Q: The target is Neuropilin-1a-like from Clupeocephala, possibly just one domain of it.

Its sequence is: MRSGLLLFLLTQVLSVSCLAQTDKCGDHIVVHAPDYLTSPGYPSAYLSSQLCRWVITAPEAGQRILINFNPHFDLEDRECKYDYVEVRDGVDESGQLVGKYCGKIAPSPVVSSGNQLFIKFVSDYETHGAGFSIRYEIFKTGESQNDSVMKSR

The starting design, a 71-residue minibinder, is: NLYYKIIYILLKKLFEKSKKIFEREGEEMKEIYNKMKEAAENASDEELEDIALGFAILLLYVIAKIKKRAQ

Folding the sequences together gives this model.
């Protein structure tokens, strides 16, 4: 009677605590032509509770990948602890970190060191912002990157 | 007995599913979460009922605040 009520309450609270669940997304992409990947929901608002993993692969081992972020970039800035997009060389989280990004300023362009690039997007249960869009393509030798400010990485 | 074992199992699942929520909601909420989790691990059967009820109510309160903030 009273004991049954507590058990019922606990089961009901468990079912509403889905805010802690993470939805998996992402893909393995082989680059044939310039194309885009985005946080789910971009540009309206990025979806909450996401864990997306992309591996972008250039078809030939000597090729490199160029990515550009759309300037319409907005991930909630809590020191990139909860919502962020992370770029690494290689194919998974063990690869060399290129950058971990959040806030309202789109990151500078990235050129991979090899023919693969790993991108991870994480969002928490509460989100505010458009998210991000990345244009990826094969990096072409001699392509001008007009970046007048030196960046350390 | 079986009733208290079931309460403990459900409460452990609540702690697991809600950990991230309490951590994000601030240091005060994180401390409350840790204290209640520790208390549950060491609780008598009667204490366990009180802890489970208190945590369930607190978690519902926190979830309601989050949902209102999202509106």

What is the site like?

A: It has two parts: a largely hydrophobic helix near the target's N-terminus, and a loop patch of charged and aromatic residues, namely Glu76, Arg78, Tyr82, Asp124, Tyr125 and Glu126. All structures here are computed models, and the binding effects are predicted from them, not measured.

Q: The first round changes binder Glu25 to Gln and Leu53 to Arg. What happens?

A: Predicted binding is weaker. Glu25, in the binder's first helix, hydrogen-bonds to target Tyr125, while Leu53, in its third, rests on target Leu6. The variant has no reliable pose, but a charge against that leucine may cost more than is gained by easing repulsion from target Glu126.

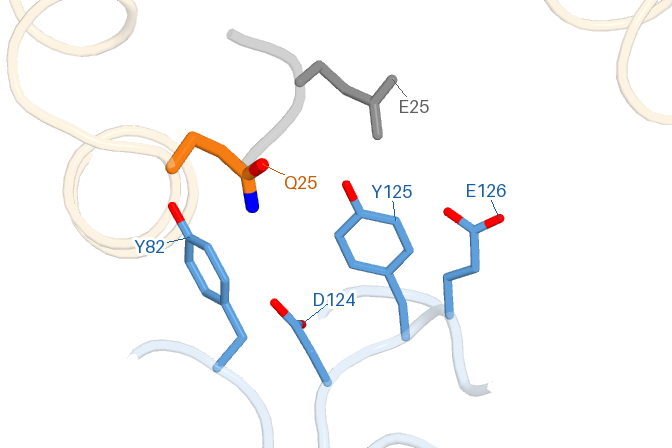
Binder Glu25 to Gln, overlaid on the earlier pose, with the old side chain gray, the new one orange, and target Tyr82, Asp124, Tyr125 and Glu126 blue. Each close-up shows one of several predicted models, with close polar atoms joined by dashes; the discussion ignores those that don't recur across predictions.

Q: What about Ala52 to Gln with Ile63 to Ser?

A: The pair is predicted to diminish binding. In the starting design, Ala52 meets target Leu10, and Ile63 meets target Val16 and Leu19. The new contacts are uncertain, though polar side chains probably suit these greasy partners poorly.

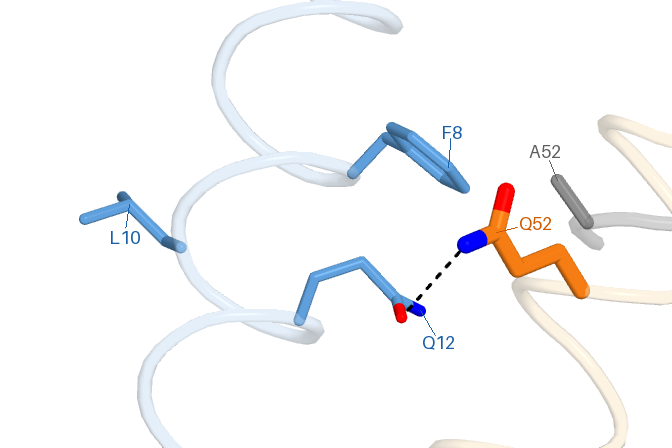
Binder Ala52 to Gln, with target Phe8, Leu10 and Gln12.

Q: And Leu14 to Trp with Glu23 to Met?

A: Predicted binding is reduced, so the start remains the working design. Leu14 lies against target Val13 and Leu14, whereas Glu23 only grazes target Tyr82. Tryptophan may be too bulky to fit between the helices, but the variant cannot be placed with confidence.

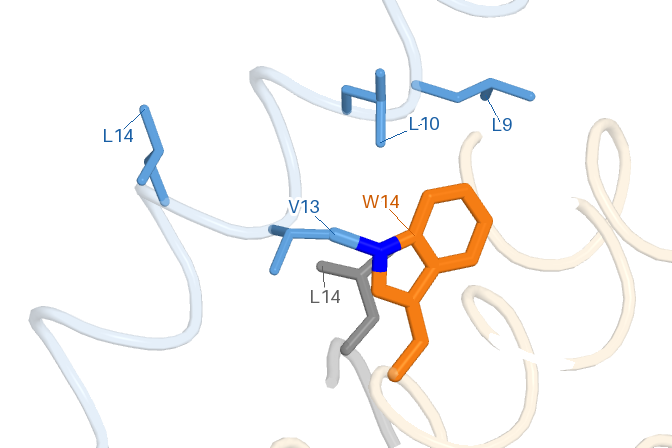
Binder Leu14 to Trp, with target Leu9, Leu10, Val13 and Leu14.

Q: How do Lys20 to His and Leu48 to Ile fare?

A: The modelled interface improves greatly, and both enter the working design. Lys20 forms a salt bridge with target Asp124; His20 hydrogen-bonds to it instead and also nestles against target Tyr82 and Tyr125. A polar ring plausibly suits this mix of acid and aromatics. Position 48 has no lasting target contact before or after, so histidine is the likelier cause, though the round does not isolate it.

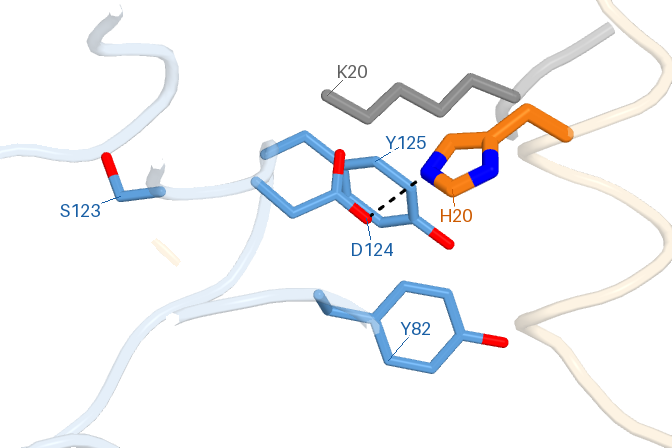
Binder Lys20 to His, with target Tyr82, Asp124 and Tyr125.

Q: What comes of Lys13 to Ala and Leu14 to Phe?

A: This variant is predicted to bind worse. Lys13 leans on target Leu14, while alanine just brushes target Val13. Phe14 keeps target Val13 but trades target Leu14 for Leu9 and Gln12. The binder shifts and loses contacts with target Leu7 and Thr11, perhaps to accommodate the larger ring.

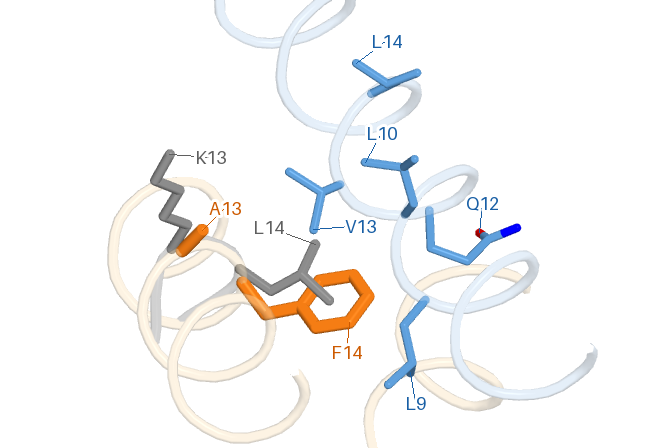
Binder Leu14 to Phe and Lys13 to Ala, with target Leu9, Gln12, Val13 and Leu14.

Q: Next are Tyr3 to Asn, Arg24 to Gln and Arg69 to Asn. What is the result?

A: Predicted binding is much weaker. In the working design, Tyr3 touches target Leu7, Arg24 forms a salt bridge with target Asp124, and Arg69 forms another with target Glu126. No dependable pose emerges, but neutral amides cannot supply those charge pairs, which likely contributes.

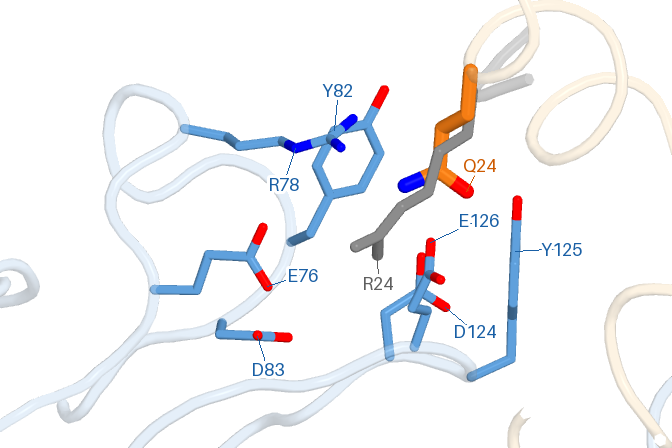
Binder Arg24 to Gln, overlaid on the earlier pose, with target Glu76, Tyr82, Asp124 and Glu126.

Q: And Leu10 to Phe with Arg24 to Tyr?

A: The modelled interface deteriorates sharply. Leu10 sits against target Leu10 and Thr11. Arg24, besides its salt bridge, lies against target Tyr82 and Tyr125 and hydrogen-bonds to the backbone of target Glu126. The variant's placement is unresolved; the lost charge, crowding from Phe10, or both could be responsible.

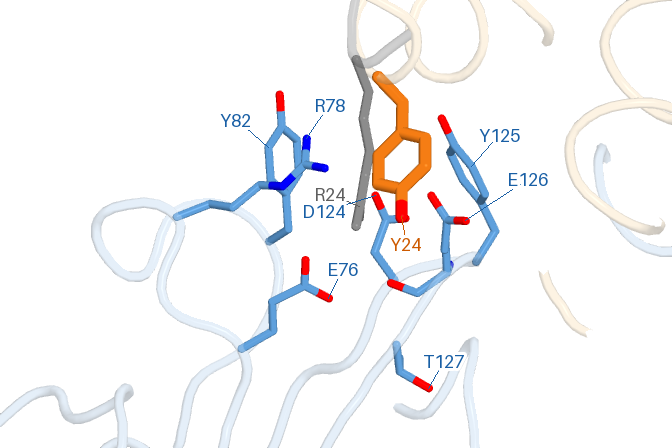
Binder Arg24 to Tyr, overlaid on the earlier pose, with target Tyr82, Asp124, Tyr125 and Glu126.

Q: What do Ile7 to Leu, Leu11 to Met and Ala56 to Thr do?

A: They are predicted to boost binding, and all are carried forward. Ile7 touches target Leu6, whereas Leu7 also reaches target Leu5 and Leu9. Met11 finds target Leu9, where Leu11 has no consistent partner. Position 56 moves from target Leu9 to Phe8 and Gln12 as the pose shifts. Together they appear to cover the target helix more fully.

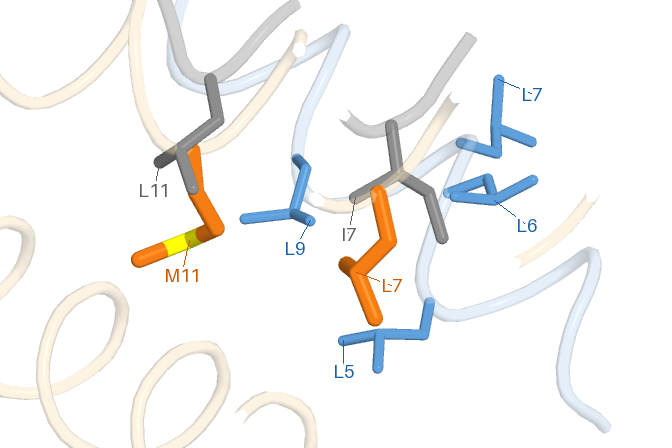
Binder Ile7 to Leu and Leu11 to Met, with target Leu5, Leu6, Leu7 and Leu9.

Q: How about Glu49 to Asp and Ala70 to Arg?

A: Predicted binding is reduced. Glu49 forms a salt bridge with target Arg2 and rests on target Leu5. Aspartate, presumably too short, loses the bridge and scarcely reaches the leucine. Arg70 gains a contact with target Glu126 that alanine lacks, but apparently does not compensate.

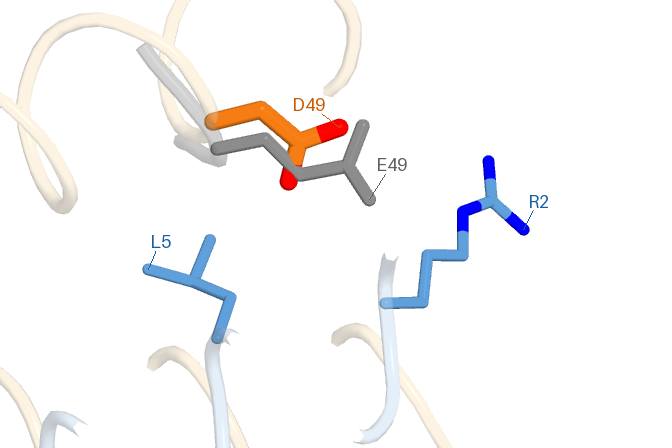
Binder Glu49 to Asp, with target Arg2 and Leu5.

Q: And Met36 to Leu with Asp45 to Glu?

A: Predicted binding is essentially unchanged, and neither substitution is kept. Position 36 lies in the binder's second helix and position 45 in a loop. Neither engages the target steadily in either form, which fits the outcome.

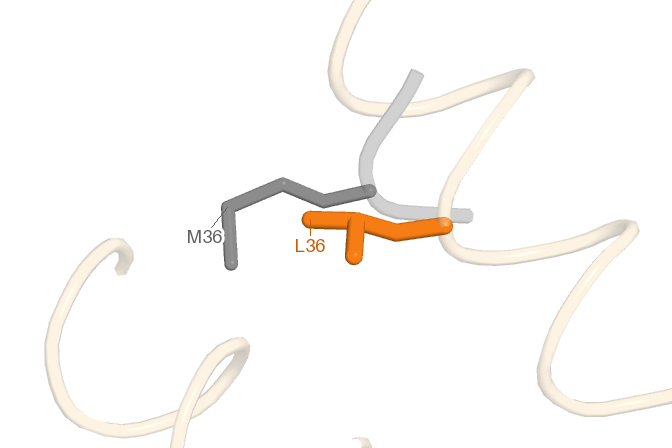
Binder Met36 to Leu, with no target residue near enough to draw.

Q: What follows from Leu10 to His and Leu59 to Val?

A: Predicted binding is stronger, and both join the working design. His10 keeps target Leu9 but gives up target Leu6. Leu59 presses on target Val16, while valine only skims it and target Gln12. These lighter contacts do not themselves explain the gain. The helices may settle together differently: binder Leu14, Ser18 and Leu53 pick up target Leu9, Val16 and Leu5 respectively, although some other contacts disappear.

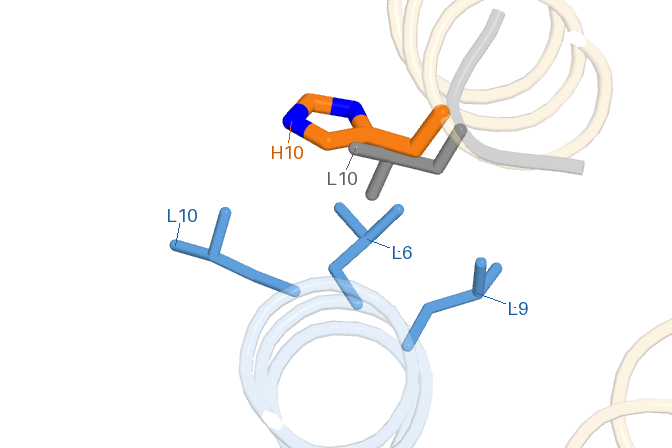
Binder Leu10 to His, with target Leu6, Leu9 and Leu10.

Q: What about Ala52 to Phe with Ile63 to Ser?

A: The variant is predicted to bind far worse. Ala52 sits just within reach of target Leu5 and Leu9, and Ile63 now lies on target Ser15 and Val16. With no trustworthy new pose, one can only infer that phenylalanine crowds the interface or serine removes useful nonpolar surface. Both rounds containing Ser63 lose ground, though neither tests it alone.

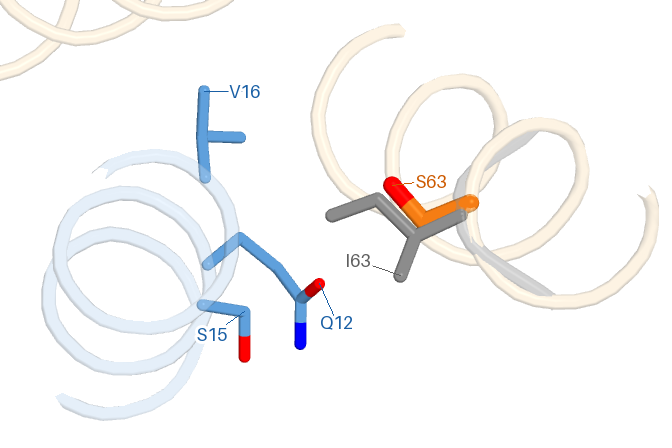
Binder Ile63 to Ser, overlaid on the earlier pose, with target Gln12, Ser15 and Val16.

Q: How do His20 to Glu and Leu53 to Met turn out?

A: They are predicted to diminish binding greatly. Glutamate would replace the ring beside target Tyr82 and Tyr125 with a negative charge near target Asp124, a likely repulsion. Methionine may also disturb the fit of Leu53 against target Leu5 and Phe8. The variant's own contacts remain uncertain.

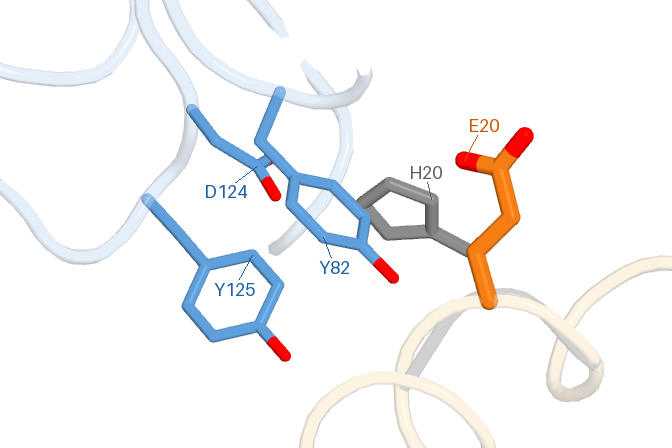
Binder His20 to Glu, overlaid on the earlier pose, with target Tyr82, Asp124 and Tyr125.

Q: And Glu49 to Ala, Leu60 to Met and Ile63 to Leu?

A: The modelled interface deteriorates markedly. Ala49 loses the salt bridge to target Arg2. Position 60 slides from target Phe8 and Gln12 to Val16, and position 63 from target Ser15 and Val16 to Leu19 and Tyr125. The charge pair and the original side-chain shapes may together hold the binder in register along the target helix.

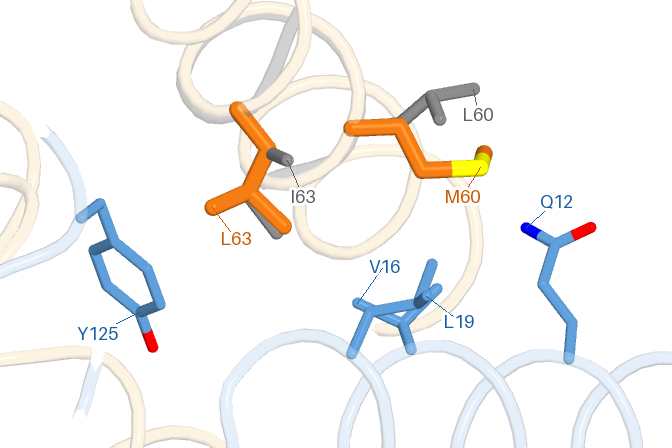
Binder Ile63 to Leu and Leu60 to Met, with the old binder overlaid on the new pose beside target Gln12, Val16, Leu19 and Tyr125.

Q: Met11 to Leu and His20 to Lys restore two starting residues. What happens?

A: Predicted binding is greatly reduced. Leu11 loses methionine's contact with target Leu9 and only grazes target Leu10. Lys20 touches target Tyr82 and regains the salt bridge to target Asp124, but misses target Tyr125, and the pose moves. A salt bridge here seems not to make up for the fit of histidine and methionine.

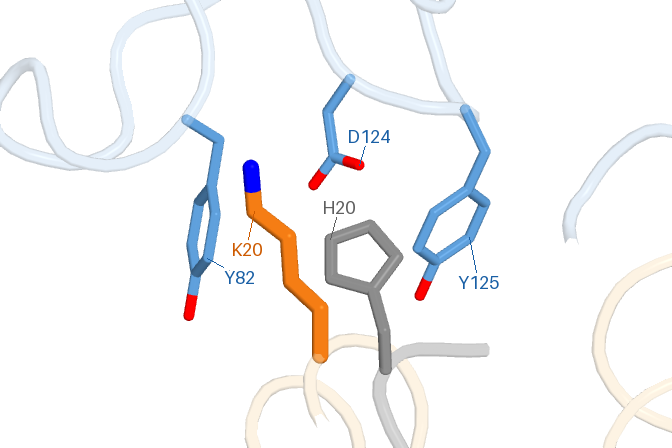
Binder His20 to Lys, with target Tyr82, Asp124 and Tyr125.

Q: What of Leu7 to Glu, Ile21 to Leu and Arg24 to Lys?

A: This design is predicted to bind much worse. In a shifted pose, Glu7 loses target Leu5 and sets a charge beside target Leu6. Leu21 keeps target Tyr125 and adds target Leu19. Lys24 forms salt bridges with target Asp124 and Glu126, but lacks arginine's bridge to target Glu76 and its backbone hydrogen bonds. Positive charge alone may be insufficient there, although Glu7 could equally explain the loss.

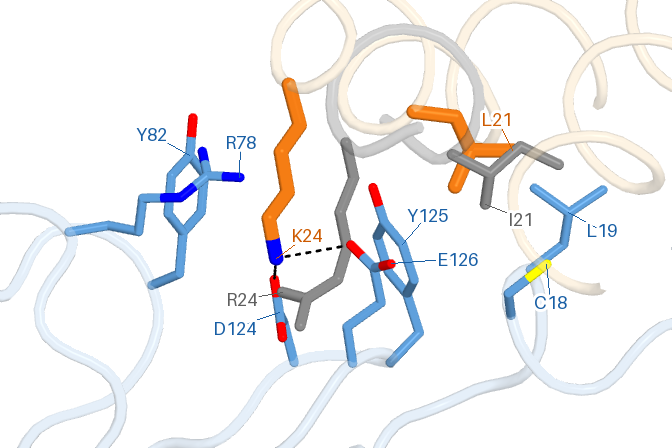
Binder Arg24 to Lys and Ile21 to Leu, with target Leu19, Tyr82, Asp124, Tyr125 and Glu126.

Q: And Tyr3 to Ser, Tyr4 to Asp and Leu7 to Ser?

A: Predicted binding is far weaker. Tyr3 lies on target Arg2 and Leu6, Tyr4 hydrogen-bonds to target Arg2, and Leu7 covers target Leu5 and Leu6. Ser3 and Asp4 hold no stable contact, and Ser7 merely brushes target Leu6 and Leu9. Binder His10 and Leu14 also lose target Leu9, suggesting that small polar residues loosen this end of the helix.

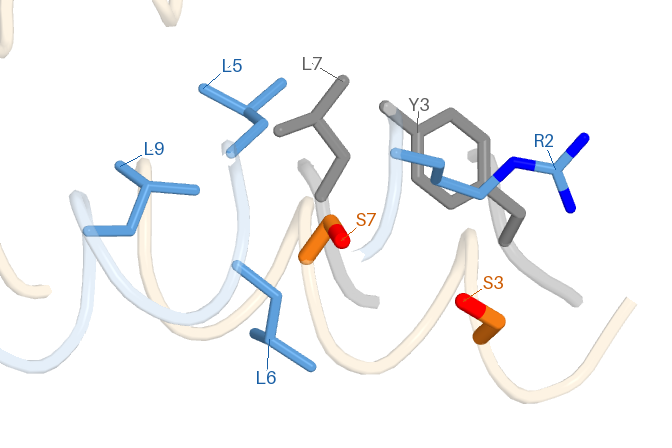
Binder Leu7 to Ser and Tyr3 to Ser, with target Arg2, Leu5, Leu6 and Leu9.

Q: Which design is best overall?

A: It is the working design carrying Ile7 to Leu, Leu10 to His, Leu11 to Met, Lys20 to His, Leu48 to Ile, Ala56 to Thr and Leu59 to Val. It is predicted to bind far better than the start, and its interface is modelled with confidence.

Its sequence is: NLYYKILYIHMKKLFEKSKHIFEREGEEMKEIYNKMKEAAENASDEEIEDIALGFTILVLYVIAKIKKRAQ

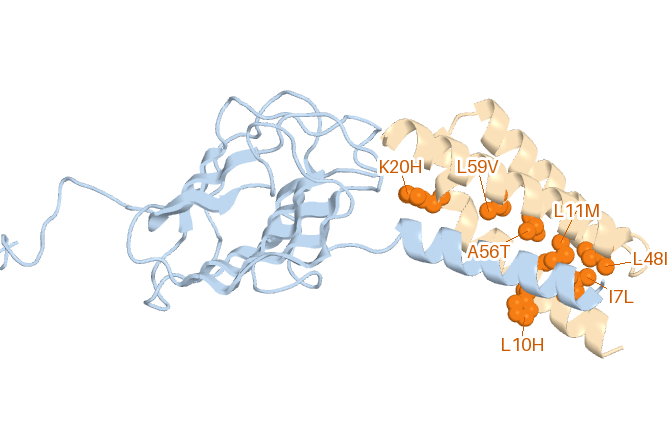
The whole final complex, with the target pale blue, the binder pale orange, and side chains that differ from the start as orange spheres.

Q: What does this target want from a binder?

A: At the target's loop patch, the predictions favor histidine at binder position 20, combining a hydrogen bond with ring packing, and arginines at 24 and 69 to meet the acidic residues. Along the target helix, they favor a largely nonpolar face built from binder Leu7, Met11, Leu14, Leu53, Leu60 and Ile63, with room for His10 and Thr56. Around target Arg2, they favor tyrosines at binder positions 3 and 4 and the reach of glutamate at 49.

They disfavor large aromatics at binder positions 14 and 52, charged or small polar replacements at 7, 53 and 63, glutamate or lysine at 20, and giving up Arg24. Since every round combines substitutions, each of these preferences is an inference from the modelled contacts and shared outcomes.